# Nanobody design review: Tsukamurella acyl-CoA thioesterase

Target, an acyl-CoA thioesterase from Tsukamurella: MSSPHHHTERVRVEYADTDMGGAAHAATIQLWAERAEHGLLRALGLRPEFPRRRVEIDYLAPAFYGDEIDVRIEVAATGTTSVTFDWCGVRDGTTCFTGRTVAVAVTDGAPASVPRVLSDYSGGRQDRS

Starting nanobody (VHH, numbered sequentially along the chain): QVQLQESGGGLVQAGGSLRLSCKASGILLSNYITTWYRQAPGKERELVALIMPRGSTYTVDSVKGRFTISRDNVQNTVYLEMNNLKPEDTAVYYCNAHLVGTSISYWGQGTQVTVSS

Folding the sequences together gives this model.
């Protein structure tokens, strides 16, 4: 069995991440997904220079101050110039959120071919974009 | 018309093994996050393990090293291989399929696992 490109980023909900009720803001969840994405890219030897084109998020359960969340991310698909990431956040036996990010590879501000290390992972499929 | 069918539960002595199956129809599990949950009597349902659409996995600490989640894309089936079973693993085990980033979610009916001491 081939190992897909994936990464886990552990985050802790800090005071600055929360609203007045103590729950993490929706925007914080997107930032955590970006940190997990950057962790994955760094592990593959890539710079985090992939502008976002689309982010879809489903919020399943709140995360509160002091919670520790494992943010799992994997490369779901690649196109010629795009990469799709699937991710989820899990806290102590509960899935708190799931999401999908489509990012675009760029060189000098223009779309470019997805780096081969992302498109070559075994068991994957090409996204047509 | 989407269905998730769990099977493979039963009675086993402590230290034993079981393999649960979650077979899907109406969807392709390779497009979903597939999660095994369990619920013991009087307790809240809890996540045990999940497998992402492209195959990466997460397993909760309490069963890490004993339980393994996997998927067979040809059979459209997700498995939970459970080894070194303990009485505290006794529960109804449920399969869930969730379409990433949406509210779309499907549940199976559950399969009973009973571990005797």
């Amino acid at each position: 069995m081939s190992s897909p490109h994936h990464h886990t980023e552990r985050v802790r909900v800090e005071y600055a991440d929360t609203d007045m009720g103590g729950a993490a803001h929706a925007a914080t969840i997107q930032l955590w997904a970006e940190r997990a994405e950057h962790g994955l890219l760094r592990a593959l030897g890539l710079r985090p220079e992939f502008p976002r084109r689309r982010v879809e998020i489903d919020y399943l359960a709140p995360a509160f101050y002091g919670d520790e969340i494992d943010v799992r991310i994997e490369v779901a698909a690649t196109g010629t110039t795009s990469v799709t990431f699937d991710w989820c956040g899990v806290r102590d036996g509960t899935t708190c959120f799931t999401g999908r990010t489509v990012a675009v590879a760029v060189t000098d501000g223009a779309p470019a071919s997805v780096p081969r290390v992302l498109s070559d992972y075994s068991g994957g499929r090409q996204d047509r974009s | 018309q989407v269905q998730l069918q769990e099977s493979g539960g039963g009675l086993v002595q402590a230290g034993g093994s079981l393999r649960l199956s979650c077979k899907a129809s109406g969807i392709l599990l390779s497009n979903y996050i597939t999660t095994w949950y369990r619920q013991a009597p009087g307790k809240e349902r809890e996540l045990v393990a999940l497998i992402m659409p492209r195959g990466s996995t997460y397993t909760v600490d309490s069963v890490k090293g004993r339980f393994t989640i996997s998927r067979d894309n040809v059979q459209n089936t997700v498995y939970l291989e459970m080894n070194n079973l303990k009485p505290e693993d006794t529960a109804v085990y449920y399969c869930n399929a969730h379409l990433v980033g949406t509210s779309i979610s499907y549940w199976g009916q559950g399969t009973q696992v009973t571990v005797s001491s």

Every structure and outcome here reflects a computed view of the interface, and none was measured in a lab.

## S103G

The predicted consequence of S103G was preserved binding. The binder's S103, in CDR3, only grazed target D58, and glycine did the same. Nearby, binder H98 and the backbone of G101 gained hydrogen bonds to D58, while G101 lost its bond to target T98. Binder V100 traded contact with target D86 for T98, and binder Y58 lost contact with target R72. These exchanges apparently canceled out, and the starting design remained the parent.

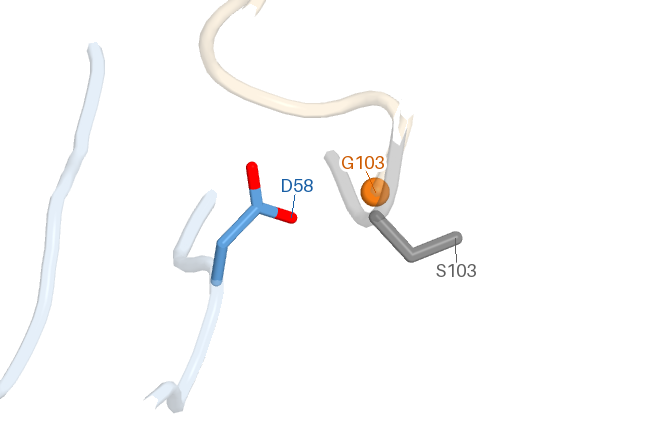
S103G beside target D58, with the old side chain in gray, the new one in orange and target residues in blue. These views use one predicted model apiece and draw its polar contacts as dashes; the discussion ignores those that don't recur across predictions.

## P53A, S56D, V100H and S103Q

Together, P53A, S56D, V100H and S103Q were predicted to hurt binding badly. The mutant could not be placed reliably on the target and was dropped. In the parent, P53 in CDR2 and S103 made only glancing contacts, but S56 in CDR2 hydrogen-bonded to target E74, and V100 in CDR3 rested against target D86, G99 and R100. Aspartate may have been repelled by E74, and histidine may have been too bulky or polar to replace valine. With four mutations at once, no single one could be blamed.

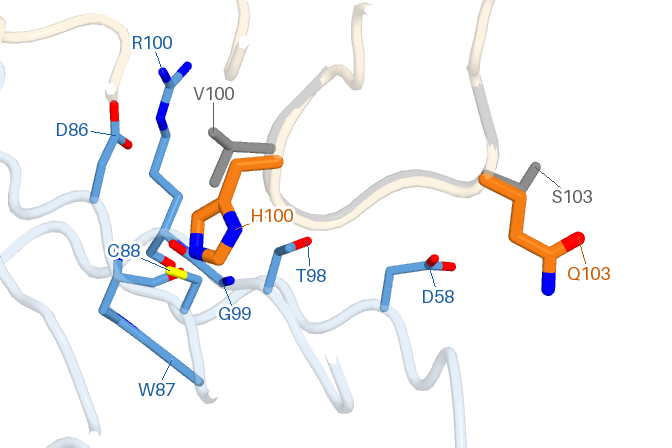
V100H and S103Q laid onto the parent's pose, near target D58, D86, T98, G99 and R100.

## S56R

For the nanobody in complex with the target, S56R was modeled as a strongly affinity-reducing mutation. The serine had lain against target H6 and bonded to E74 through both its backbone and its hydroxyl. Arginine could in principle pair with a glutamate, yet this mutant had no dependable binding mode. A long side chain probably could not reproduce serine's short-range bond in that space, and the parent was kept.

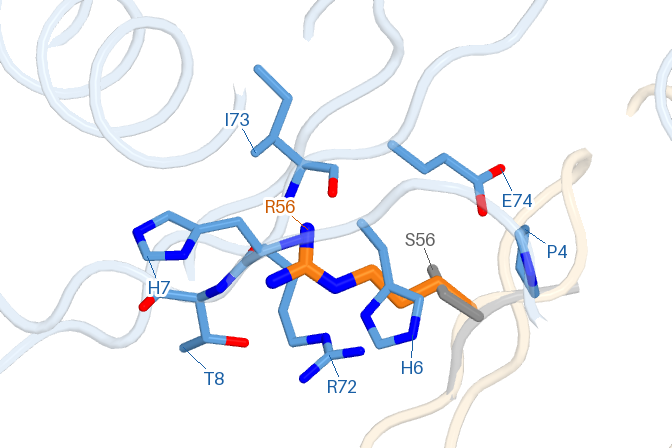
S56R laid onto the parent's pose, among target H6, R72 and E74.

## S103A

The computed effect of S103A on binding was neutral. Alanine brushed target D58 as serine had, and no other contacts changed. The serine hydroxyl therefore seemed to contribute little, and the mutation was not carried forward.

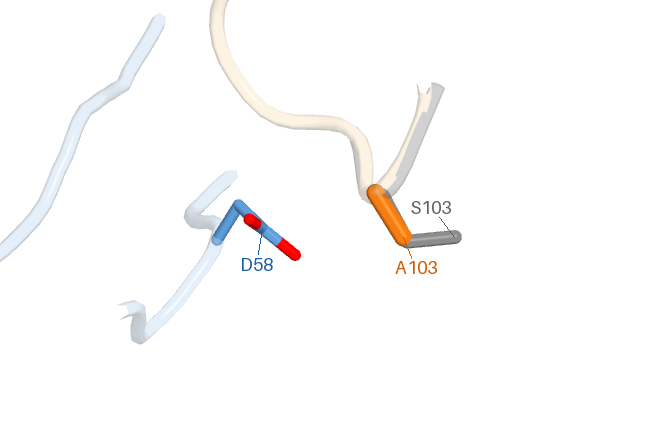
S103A next to target D58.

## T57L

Binding was predicted to be preserved with T57L. This CDR2 position held target R72, a strand residue, through a backbone hydrogen bond, which leucine retained. A main-chain bond can survive a change of side chain, which likely explained the tolerance. Binder R54 lost its packing against target R125 at no evident cost, and the parent stayed the same.

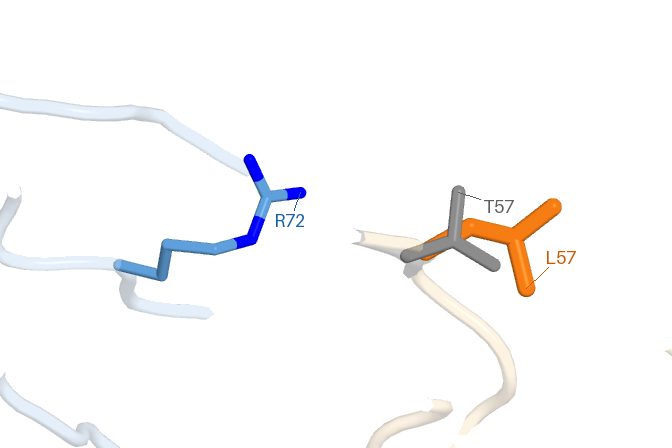
T57L alongside target R72.

## S56P

The S56P mutation was expected to hurt binding severely. No credible complex was modeled, and the mutant was set aside. Proline has neither a hydroxyl nor a backbone NH, and it restricts the shape of a loop. It plausibly disrupted both of the ways in which serine had bonded to target E74.

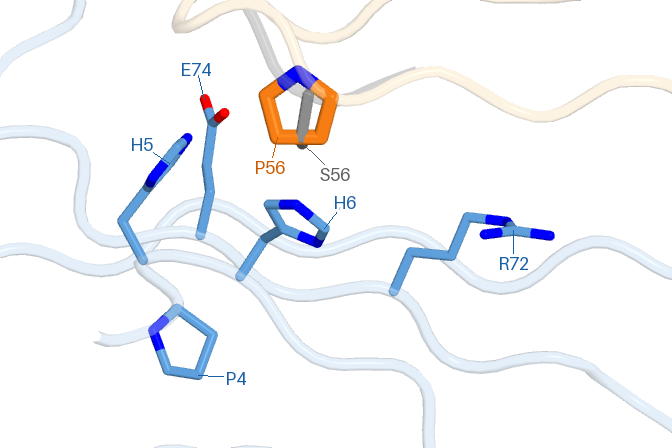
S56P with target H6, R72 and E74 around it.

## I33G, L50M, G101L and T102Y

The mutant combining I33G, L50M, G101L and T102Y showed a large drop in predicted affinity. In the parent, I33 in CDR1 leaned on target T98, and L50 in CDR2 on target C88. In CDR3, the backbone of G101 bonded to T98, while T102 lightly touched target D58 and T98. The mutant had no well-defined position on the target. Removing the isoleucine side chain or crowding CDR3 with larger residues could each have been responsible, but the effects could not be separated. None of the four was kept.

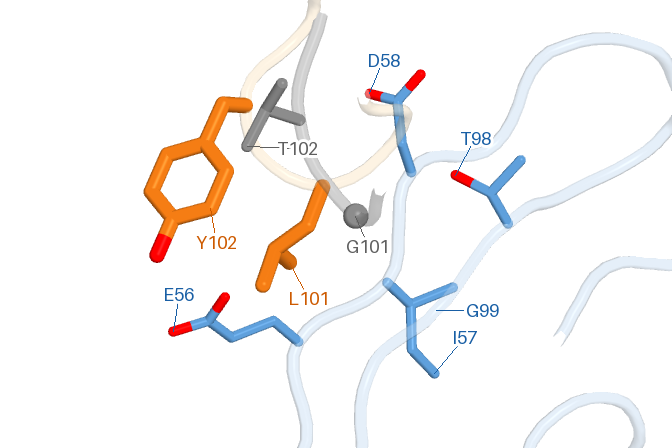
G101L and T102Y laid onto the parent's pose, near target E56, D58, T98 and G99.

## L99Y

The predicted effect of L99Y on binding was positive. Leucine at this CDR3 position had no consistent contact with the target, and tyrosine made only a marginal one with target R100. Elsewhere, binder R54 no longer lay against target R125, which removed a close approach of two positive charges. That may have helped, though the contacts did not clearly account for the gain. This mutant became the parent.

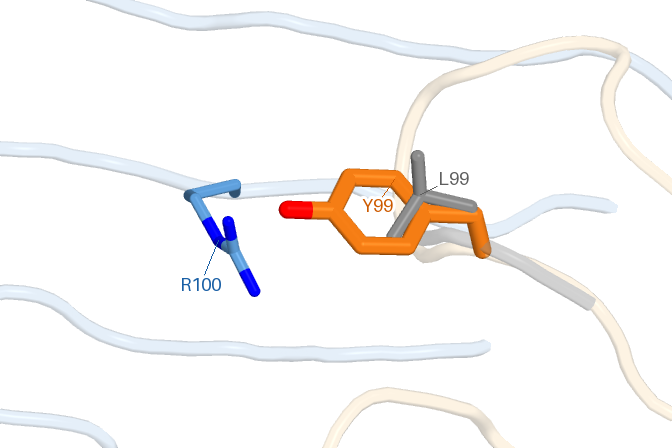
L99Y near target R100.

## V100N

The modeled consequence of V100N was greatly weakened binding, with no trustworthy placement of the nanobody. Valine had fitted against target D86, G99 and R100. Although two of these are charged, the result suggested that the site called for nonpolar packing, against the exposed glycine and the carbon portions of its neighbors. Asparagine is similar in size, but its amide is costly to bury without well-placed partners. The parent retained valine.

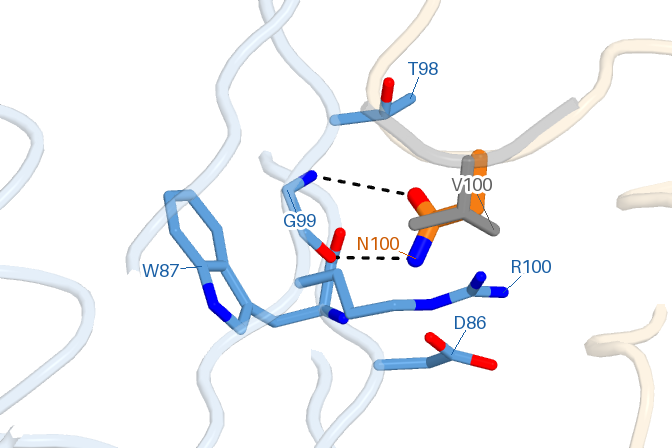
V100N facing target D86, G99 and R100.

## R54A

The R54A mutation was predicted to help binding. In the parent, this CDR2 arginine lay against target E74 and A76 and donated hydrogen bonds to the backbones of A76 and S122. Alanine gave up those two bonds, but kept the backbone bond and packing with E74 and added contact with target P4. The arginine's bonds may not have repaid the cost of ordering and desolvating a long, charged side chain. R54A joined L99Y in the parent.

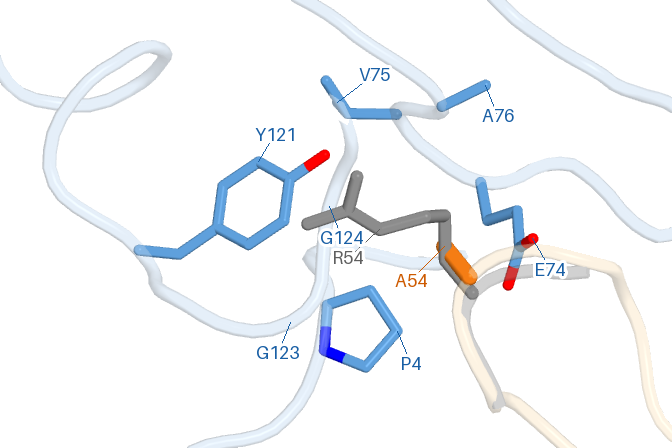
R54A near target P4, E74 and A76.

## T102S

In the modeled complex, T102S was an affinity-neutral mutation. Threonine and serine both just skimmed target D58 and T98, so the methyl group that distinguishes them appeared to matter little. The parent was unchanged.

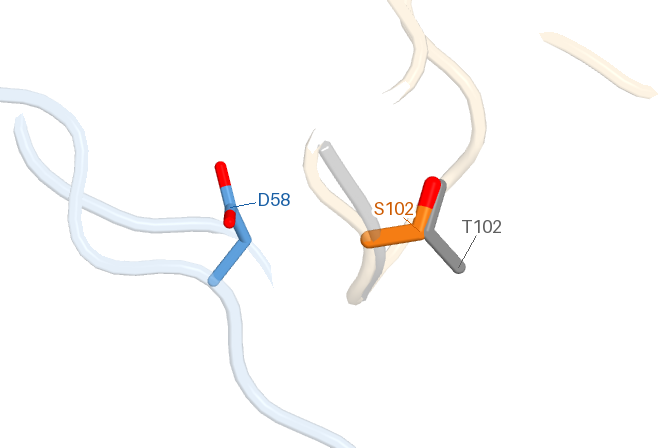
T102S beside target D58.

## L28T, N31D, P53R and V100I

The combined effect of L28T, N31D, P53R and V100I on predicted binding was positive. Proline 53 had only grazed target E74, D86 and R125, whereas arginine formed a backbone hydrogen bond to E74 and a salt bridge with D86, despite coming close to the positive target R100. Isoleucine kept valine's contacts and extended them to target T98. In CDR1, position 28 had no lasting contact before or after, and D31 lost asparagine's faint contact with R125.

Elsewhere, binder A54 gained packing with target A76, S56 gained packing with E74, and H98 bonded to target D58, while G101 lost its bond to T98. The salt bridge and the larger nonpolar side chain were plausible contributors, but neither was tested alone. All four mutations passed into the parent.

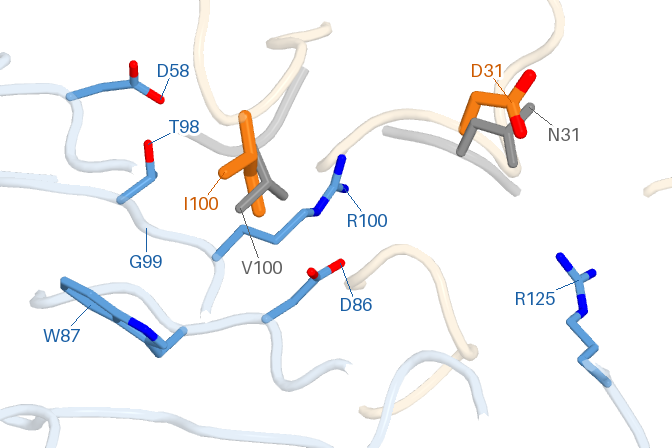
V100I and N31D, shown with target D86, T98, G99, R100 and R125.

## S103G in the updated parent

Here the predicted consequence of S103G was strengthened binding. Serine had no persistent target contact in this parent, while glycine made a backbone hydrogen bond to target D58. The same mutation had been neutral in the starting design, where it formed no such bond. The intervening mutations may have positioned CDR3 so that glycine's flexibility could bring the backbone to the carboxylate. The mutant became the parent.

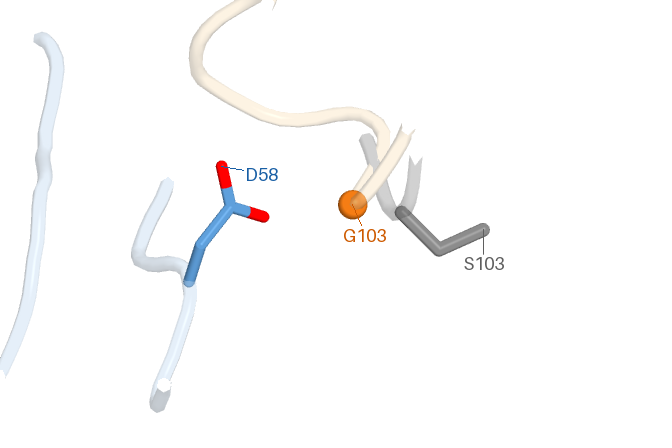
S103G in the updated parent, next to target D58.

## S56V

The S56V mutation was predicted to hurt binding. Valine retained the packing against target H6 and E74 and the backbone bond to E74, but could not make the side-chain bond. Binder Y58 also lost its hydrogen bond to target D70, and took over contact with target R72 from binder M52. Along with the arginine and proline mutants, this suggested that position 56 needed a small hydrogen-bond donor. Serine was kept.

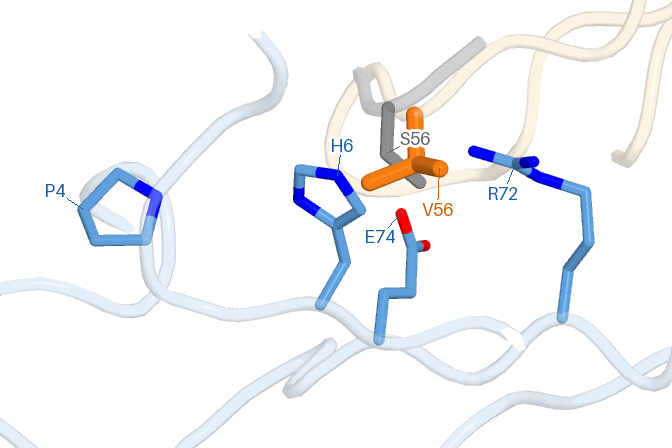
S56V against target H6 and E74.

## M52Y

For the bound nanobody, M52Y was computed to be a sharply affinity-reducing mutation. The CDR2 methionine had nestled among target R72, E74, D86, W87 and C88. With tyrosine the nanobody shifted, and the ring instead met target H5, V75, A76 and T78 and bonded to the backbone of L118. In CDR1, S30 lost a backbone bond and D31 a salt bridge, both to target R125, and I33 lost contact with T98. A rigid ring probably did not fit where the flexible methionine had, and the parent was retained.

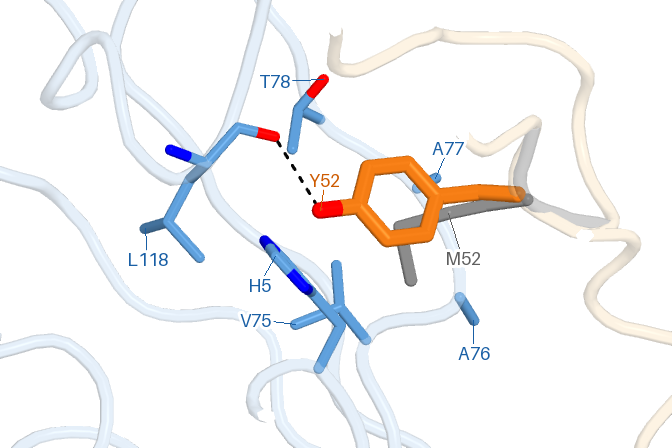
M52Y with the parent laid onto the mutant's pose, near target H5, V75, A76, T78 and L118.

## The final design

The best design carried L28T, N31D, P53R, R54A, L99Y, V100I and S103G. Its interface was modeled with confidence, and its predicted binding was far better than that of the starting nanobody.

Final sequence: QVQLQESGGGLVQAGGSLRLSCKASGITLSDYITTWYRQAPGKERELVALIMRAGSTYTVDSVKGRFTISRDNVQNTVYLEMNNLKPEDTAVYYCNAHYIGTGISYWGQGTQVTVSS

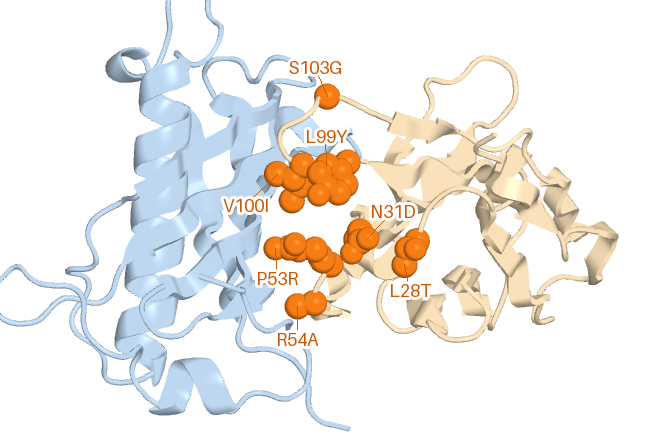
The final complex, with the target in pale blue, the binder in pale orange and the side chains that differ from the start as orange spheres.

## What this target wants from a binder

The predictions favored a CDR2 held against the target strand bearing R72 and E74, with backbone bonds from binder positions 53, 54, 56 and 57. They preferred a flexible, nonpolar methionine at 52, a small residue at 54 and serine at 56. Arginine at 53 paired with target D86, although its benefit was never isolated.

In CDR3, they favored a branched nonpolar side chain at binder position 100, over target D86, G99 and R100, and tyrosine at 99 for less clear reasons. Target D58 was engaged by binder H98 and the backbones of G101 and G103, with glycine at 103 helping only in the later parent. Binder D31, I33, L47, L50 and Y58 supplied further contacts, but none was tested singly.

Leucine at 57 and serine at 102 were tolerated without gain. The predictions argued against tyrosine at 52, asparagine at 100, and arginine, proline or valine at 56.